A phenylalanine, set beside a proline in a helix, marks a largely hydrophobic site on the target, an HTH marR-type domain-containing protein from Curtobacterium.

The target sequence, possibly a single domain, is: MAAAWSKRLFGDSHFLHVANAISVGAEELDALELRDALQLSQSAVRRVLIDLEAVSLLERLERPSRTARQRYRRAAHPFWAATAALYGTAAERDE

The starting binder is a nanobody: QVQLQESGGGLVQPGGSLRLSCAASGLISSNNLMSWYRQAPGKERELVATTLSIGGFIQYADSVKGRFTISRDNAKNTVSLQMNSLKPEDTAVYYCNLLSFSSSRIEQYWGQGTQVTVSS

Predicted complex (target, then binder):
């Protein structure tokens, strides 16, 4: 379903799920929140976050302490609305 | 190495029309998001219109809905923006943006911009 579309479009079966969760969620987030919400492995979530950060679609926020989890902010970009629309279309269509 | 080249800008009277084009050269993933942004003097760059290469996704800024139409020609790797019923408020440098997706990379490219001036 969405995983197959995600694989075809982005080369990663989890990309669309993670990106959609970011697009519809809070502006600030961390990997643990996404992992728990999506029931994915840490590595699956991290791969997507790394890709998004590399093109500045996510910004790393300053950690308040060395033991604090790394938090991110969703950057303003039409990519997020496009992702949410693709996810909704993939979820509605019979795969 | 992708390069984006905008064209079609110019001076036009209020109520007039212009058509912008953005041609992408180089190797481009067939999976991409192409967008038009604009920036007026002293203002922040803002999204105008965007289109995804697949799925039929198109989005417009509220200020241009019904007046502007984005379209793409995948065979020529070109995106166009038809601008009708132009207003002085549409005066800005218009930029093309490409977000390209591949199996392990996301890449972003910007054009150099083209000036649109709407004045009586």
């Amino acid at each position: 379903m969405a995983a197959a579309w995600s694989k075809r479009l982005f080369g990663d079966s989890h990309f669309l799920h993670v990106a959609n969760a970011i697009s519809v969620g809070a502006e600030e987030l961390d990997a643990l929140e996404l992992r728990d919400a999506l029931q994915l492995s840490q590595s699956a979530v991290r791969r997507v976050l790394i890709d998004l950060e590399a093109v500045s679609l996510l910004e790393r926020l300053e950690r308040p302490s060395r033991t604090a989890r790394q938090r991110y902010r969703r950057a303003a970009h039409p990519f997020w609305a496009a992702t949410a629309a693709l996810y909704g279309t993939a979820a509605e269509r019979d795969e | 190495q992708v390069q984006l080249q905008e064209s079609g800008g110019g001076l036009v009277q209020p109520g007039g029309s212009l058509r912008l084009s953005c041609a992408a050269s180089g190797l481009i993933s067939s999976n991409n998001l192409m967008s038009w942004y604009r920036q007026a003097p002293g203002k922040e760059r803002e999204l105008v219109a965007t289109t995804l290469s697949i799925g039929g996704f198109i989005q417009y800024a509220d200020s241009v809905k019904g007046r502007f139409t984005i379209s793409r020609d995948n065979a020529k790797n070109t995106v166009s923006l038809q601008m009708n019923s132009l207003k002085p408020e549409d005066t800005a440098v218009y930029y093309c943006n490409l977000l390209s997706f591949s199996s392990s990379r996301i890449e972003q490219y910007w054009g150099q911009g083209t000036q649109v001036t709407v004045s009586s």

Numbering is sequential along each chain and follows no antibody scheme. All structures and binding effects here are computed, and would need experiments to confirm them. Each variant mutates the running best, initially the starting nanobody.

## Variant 1

Asn31→Trp, Thr50→Leu and Phe101→Val span the binder's three CDR loops. Asn31 hydrogen-bonds to the backbone of target Leu9, Thr50 touches target Pro78, and Phe101 meets target Phe10 and Phe79. Might this variant be expected to bind more poorly?

Result: Yes, poorer binding is expected, and the mutations are dropped. No reliable binding arrangement emerges, so contacts cannot identify the cause.

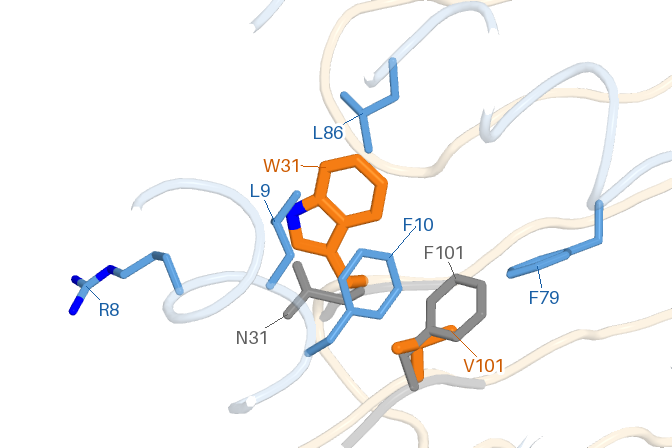
Asn31→Trp and Phe101→Val near target Leu9, Phe10 and Phe79, with old side chains gray, new ones orange and target residues blue. In every panel, a dashed line is a polar contact in that particular model; the discussion ignores those that don't recur across predictions.

## Variant 2

Leu99→Ser replaces a CDR3 leucine resting against target Phe79. Which should bind more tightly, this variant or the running best?

Result: The running best should, and it stays. The variant cannot be placed with confidence. Small, polar serine probably fails to cover the aromatic ring as leucine does.

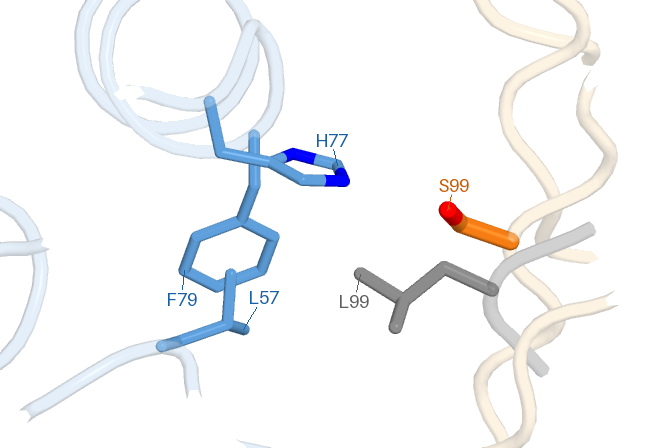
Leu99→Ser beside target Leu57, His77 and Phe79.

## Variant 3

Leu99→Phe and Ile106→Trp put aromatic rings into CDR3. Leu99 contacts target Phe79, while Ile106 lies against target Phe15, Asp51 and Val55. Does predicted binding improve?

Result: Yes, predicted binding improves, and both mutations carry forward. Phe99 touches target His77 and Phe79, and Trp106 spans target Phe10, Phe15, Val55, Leu57 and Phe79. Broader hydrophobic burial plausibly outweighs a lost hydrogen bond from binder Gln108 to target His77, though this comparison cannot divide the credit.

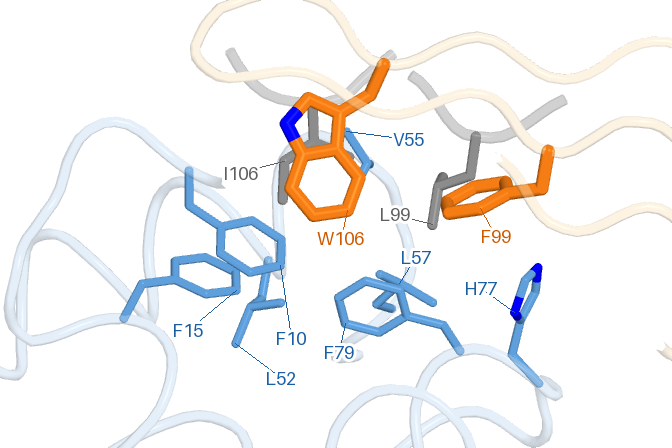
Ile106→Trp and Leu99→Phe among target Phe10, Phe15, His77 and Phe79.

## Variant 4

In CDR2, Ile54→Leu alters a contact with target Leu86, and Phe57→Tyr alters a ring covering target Ala81, Ala82 and Ala85. Would you expect weaker binding?

Result: Yes, binding should weaken, so neither is kept. Leu54 only grazes target Leu9, while Tyr57 covers the same alanines. Losing the Leu86 contact may matter, as may bringing a hydroxyl to a nonpolar surface.

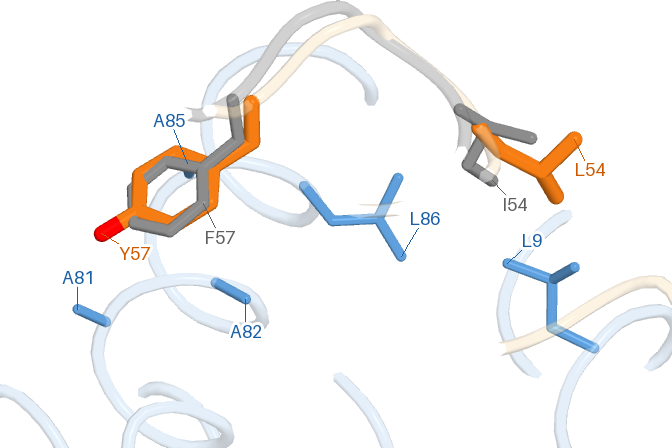
Phe57→Tyr and Ile54→Leu near target Leu9, Ala81, Ala82, Ala85 and Leu86.

## Variant 5

Gly55→Val adds a side chain at a CDR2 position that has no stable contact with the target. Compare it with the running best: which is predicted to bind more tightly?

Result: The variant is predicted to, and becomes the running best. Binder Val55 reaches target Trp5, Leu86 and Thr89, probably burying nonpolar surface that glycine leaves uncovered.

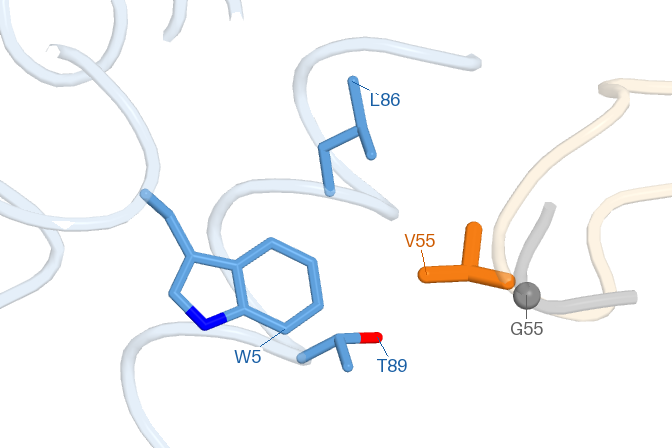
Gly55→Val with target Trp5, Leu86 and Thr89.

## Variant 6

CDR3 receives Phe101→Trp, Trp106→Thr and Gln108→Leu. Phe101 and Trp106 share target Phe10 and Phe79, Trp106 also meets target Phe15 and Val55, and Gln108 can hydrogen-bond to target His77. Is modelled binding improved?

Result: No, modelled binding declines sharply, and the set is discarded. There is no dependable structure to inspect, but threonine seems too small to replace tryptophan's broad ring.

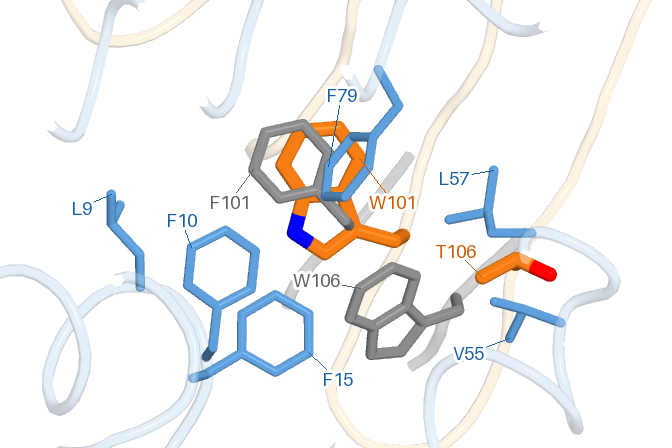
Trp106→Thr and Phe101→Trp amid target Phe10, Phe15, Val55 and Phe79.

## Variant 7

Ser35→Ile changes a CDR1 residue that brushes target Pro78. Trp106→Gln replaces the ring lying against target Phe10, Phe15, Val55 and Phe79. Might predicted binding suffer?

Result: Yes, poorer binding is predicted, and the running best stands. Ile35 settles against Pro78, but Gln106 retains only target Val55. Losing the aromatic contacts likely outweighs any gain at the proline.

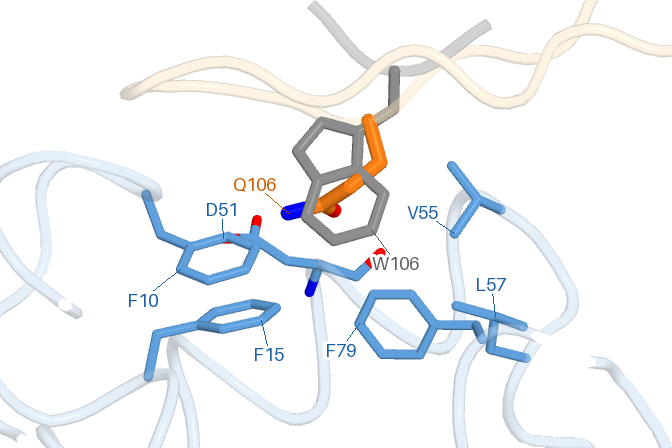
Trp106→Gln facing target Phe10, Phe15, Val55 and Phe79.

## Variant 8

Ile28→Thr changes a CDR1 residue with no lasting target contact, and Trp106→Ile restores the original residue at the target's phenylalanine cluster. Should the variant or the running best bind more tightly?

Result: The running best should, and it remains. Thr28 stays off the target. Ile106 reaches only target Phe15 and Val55, and binder Phe101 loses target Phe79. This suggests that position 106 needs breadth as well as hydrophobicity.

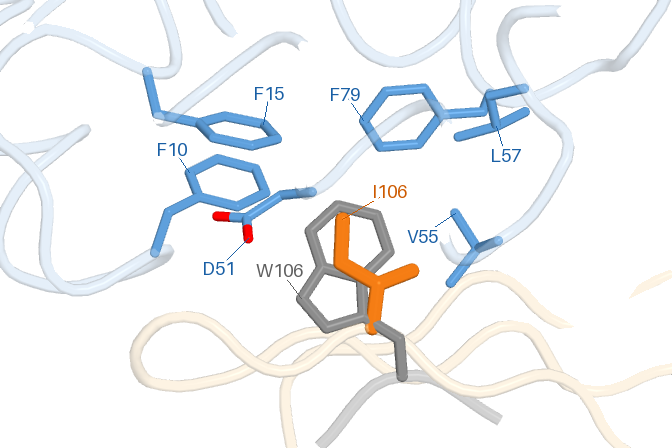
Trp106→Ile with target Phe10, Phe15, Val55 and Phe79.

## Variant 9

Thr50→Tyr, Ser103→Met and Trp106→Met come together. Thr50 touches target Pro78, Ser103 in CDR3 touches target Phe10, and Trp106 covers the phenylalanine cluster. Can you tell whether predicted binding improves?

Result: No, predicted binding falls steeply, and none is retained. Tyr50 stays on Pro78, Met103 shifts to target Gly11, and Met106 misses target Phe79. Binder Phe57 also loses target Ala81, so the new shapes may disturb the wider fit.

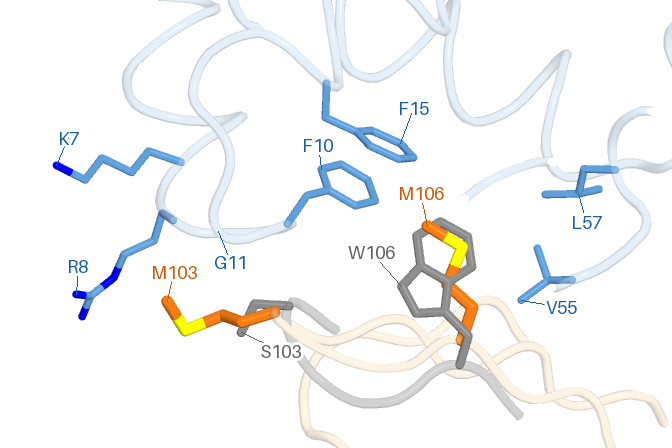
Trp106→Met and Ser103→Met near target Phe10, Gly11, Phe15 and Val55.

## Variant 10

Leu33→Met changes a CDR1 contact with target Pro78, Phe79 and Ala82, while Ser103→Leu changes a contact with target Phe10. Should we expect poorer binding?

Result: Yes, binding should be poorer, and both are dropped. Met33 loses Ala82, and Leu103 merely skims target Arg8, Leu9 and Phe10. Both replacements appear to fit less snugly despite their greater reach.

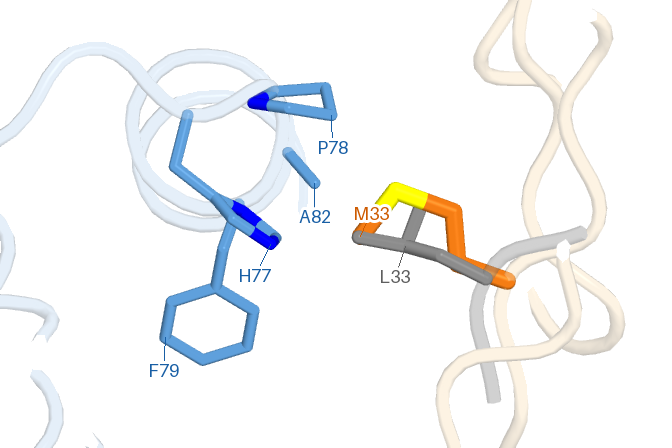
Leu33→Met beside target His77, Pro78, Phe79 and Ala82.

## Variant 11

Phe57→Tyr is now paired with Gln59→Leu in CDR2. Phe57 covers target Ala81, Ala82 and Ala85, and Gln59 lightly touches target Pro78 and Ala81. Which has the tighter predicted binding, variant or running best?

Result: The running best keeps its predicted lead. Tyr57 holds the alanines and Leu59 grazes Ala81, while binder Phe101 loses target Phe79. The local contacts explain little, although the added hydroxyl is again a suspect.

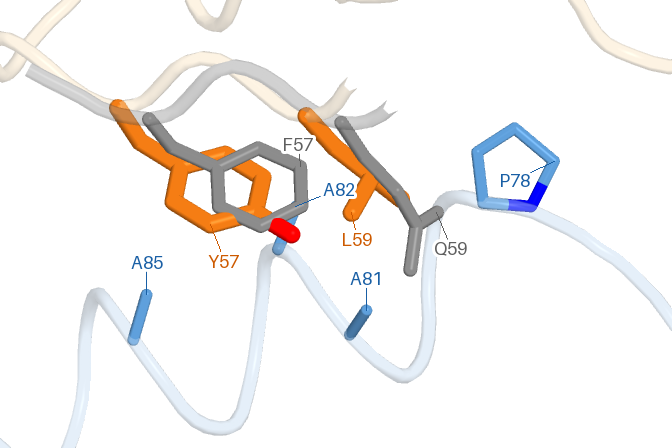
Phe57→Tyr and Gln59→Leu along target Pro78, Ala81, Ala82 and Ala85.

## Variant 12

This variant combines Asn31→Tyr, Ser35→Ile and Phe99→Leu. Asn31 now only brushes target Leu9, Ser35 grazes target Pro78, and Phe99 contacts target Leu57, His77 and Phe79. Does computed binding improve?

Result: Yes, computed binding improves, and all three carry forward. Tyr31 bridges target Phe10 and Leu86, Ile35 rests on Pro78, and Leu99 meets target Val55 and Phe79. Added hydrophobic packing from CDR1 may outweigh the contacts lost at binder positions 33, 99 and 101, but no mutation is isolated.

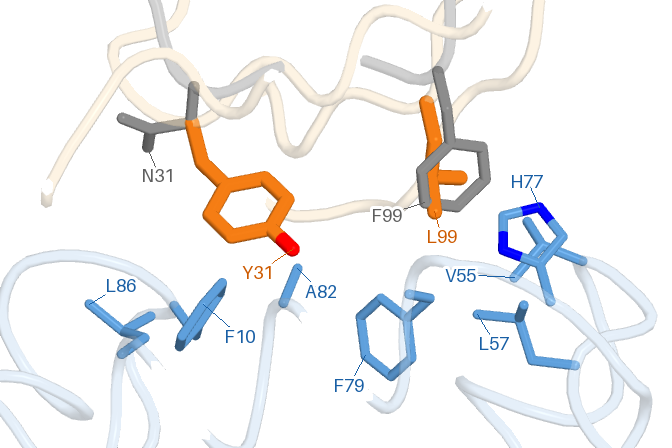
Phe99→Leu and Asn31→Tyr with target Phe10, Val55, Phe79 and Leu86.

## Variant 13

Tyr31→Leu replaces the ring on target Phe10 and Leu86, and Gln108→Arg changes a glancing contact with target Val55 and His77. Might this variant be expected to bind more weakly?

Result: Yes, far weaker binding is expected, and it is set aside. Its placement is uncertain, but losing the ring or adding charge beside a nonpolar surface could be responsible.

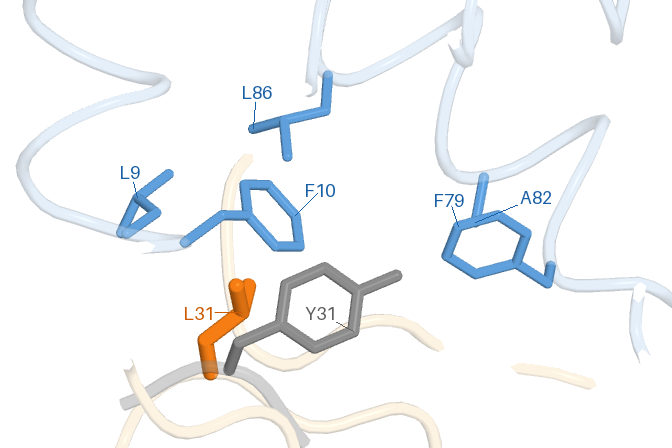
Tyr31→Leu near target Leu9, Phe10, Phe79 and Leu86.

## Variant 14

Val55→Gly, Phe57→Ile and Trp106→Ile each shrink a binder side chain. The old residues contact target Leu86 and Thr89, the alanine patch, and the phenylalanine cluster, respectively. Which should bind more tightly, this variant or the running best?

Result: The running best should, by a wide margin, and it stays. The variant yields no convincing complex, possibly because it gives up packing in several places at once.

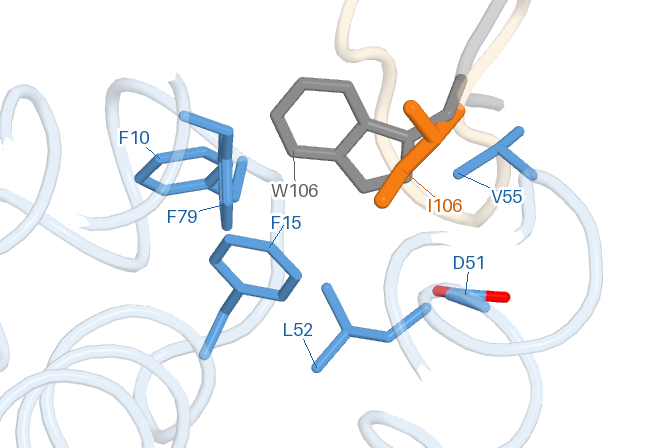
Trp106→Ile among target Phe10, Phe15, Asp51, Val55 and Phe79.

## Variant 15

Phe57→Met replaces the ring over the target's alanine patch, and Gln59→Asp changes a faint contact with target Ala81. Is predicted binding better?

Result: No, predicted binding is much worse, and neither is kept. Met57 misses target Ala85, Asp59 makes no lasting contact, and binder Ile54 loses target Leu9. Binder Leu33 and Leu52 do gain target Ala82. A flat ring probably covers the alanines better, and the new charge may add a cost.

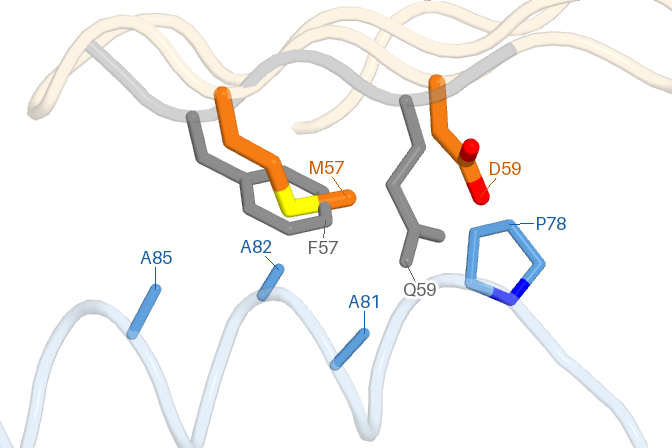
Phe57→Met and Gln59→Asp beside target Pro78, Ala81, Ala82 and Ala85.

## Variant 16

The reversions Tyr31→Asn and Val55→Gly accompany Leu52→Phe in CDR2. Tyr31 contacts target Phe10 and Leu86, binder Val55 meets target Leu86 and Thr89, and binder Leu52 skims target Ala82. Would you expect poorer binding?

Result: Yes, much poorer binding is expected, so the running best holds. Asn31 regains its hydrogen bond to target Leu9's backbone, and Phe52 reaches Leu86, but Gly55 disengages and binder Ile54 loses Leu86. The new contacts apparently cannot replace the surrendered packing.

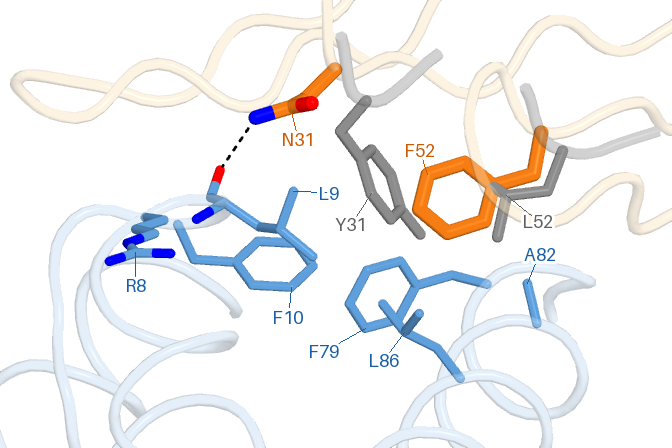
Tyr31→Asn and Leu52→Phe near target Leu9, Phe10, Ala82 and Leu86.

## Variant 17

Ser100→Ala and Gln108→Val make CDR3 less polar. Ser100 has no consistent target contact, and Gln108 just brushes target Val55 and His77. Which is predicted to bind more tightly, variant or running best?

Result: The variant is predicted to, and both mutations are kept. Val108 nestles against target Val55, while Ala100 stays off the target. Elsewhere, binder Ser30 hydrogen-bonds to target Leu9's backbone, and binder Tyr31 gains target Phe79. The valine pairing plausibly helps, though Ala100 could act through loop shape.

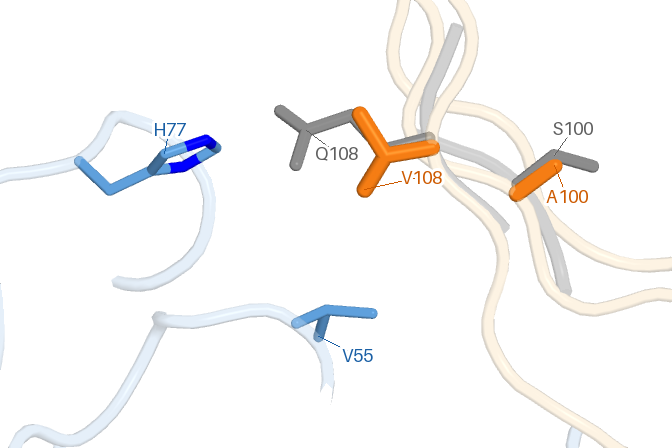
Gln108→Val and Ser100→Ala with target Val55 and His77.

## Variant 18

Tyr31→Lys and Phe101→Ser exchange rings for polar side chains. Both old residues touch target Phe10, and Tyr31 also meets target Phe79 and Leu86. Does modelled binding improve?

Result: No, modelled binding declines greatly, and both are discarded. No trustworthy structure emerges, but lysine and serine are probably poor partners for this hydrophobic surface.

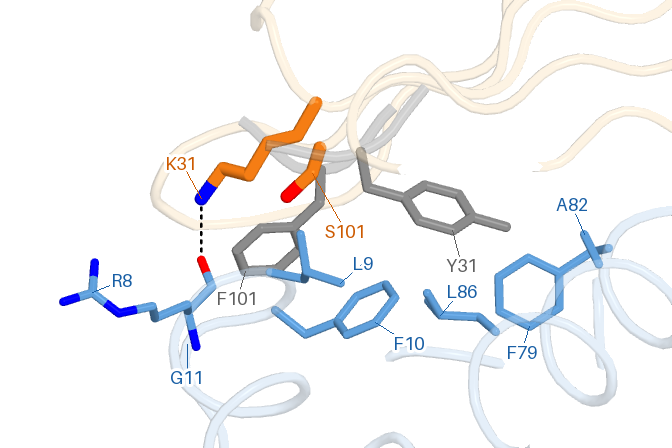
Tyr31→Lys and Phe101→Ser near target Phe10, Phe79 and Leu86.

## What the predictions favor

Variant 17 is the overall best, predicted to bind far better than the starting nanobody and with a confidently modelled interface. It carries Asn31→Tyr, Ser35→Ile, Gly55→Val, Ser100→Ala, Ile106→Trp and Gln108→Val.

Its sequence is: QVQLQESGGGLVQPGGSLRLSCAASGLISSYNLMIWYRQAPGKERELVATTLSIVGFIQYADSVKGRFTISRDNAKNTVSLQMNSLKPEDTAVYYCNLLAFSSSRWEVYWGQGTQVTVSS

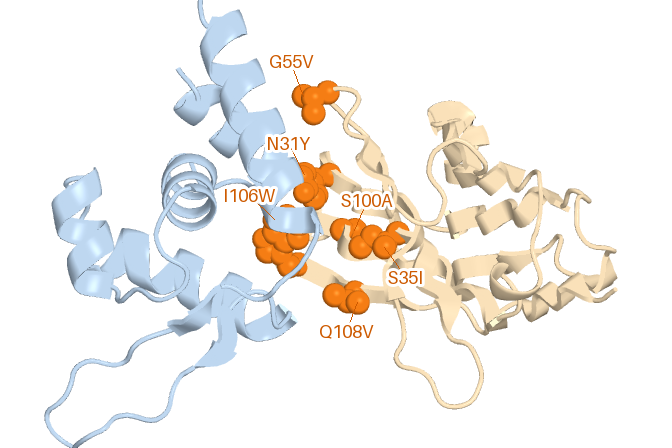
The whole final complex, with the target pale blue, the binder pale orange and side chains that differ from the start as orange spheres.

The predictions favor broad hydrophobic coverage. Binder Tyr31, Phe101 and Trp106 bring aromatic rings to the cluster of target Phe10, Phe15 and Phe79, supported by a nonpolar residue at position 99. Binder Phe57 lays a ring over the target's alanines.

Smaller, branched side chains suit the surroundings. Binder Leu33, Ile35 and Thr50 meet target Pro78, Ile54 meets target Leu9 and Leu86, and Val108 meets target Val55. The binder's own Val55 extends the interface to target Trp5 and Thr89.

The predictions discourage serine at binder position 99 and glycine at 55, each compared in isolation. They also disfavor every variant that replaces Tyr31, Phe57, Phe101 or Trp106, although those mutations always come with others. The favored course is to keep those rings and fill the space around them with compact nonpolar side chains.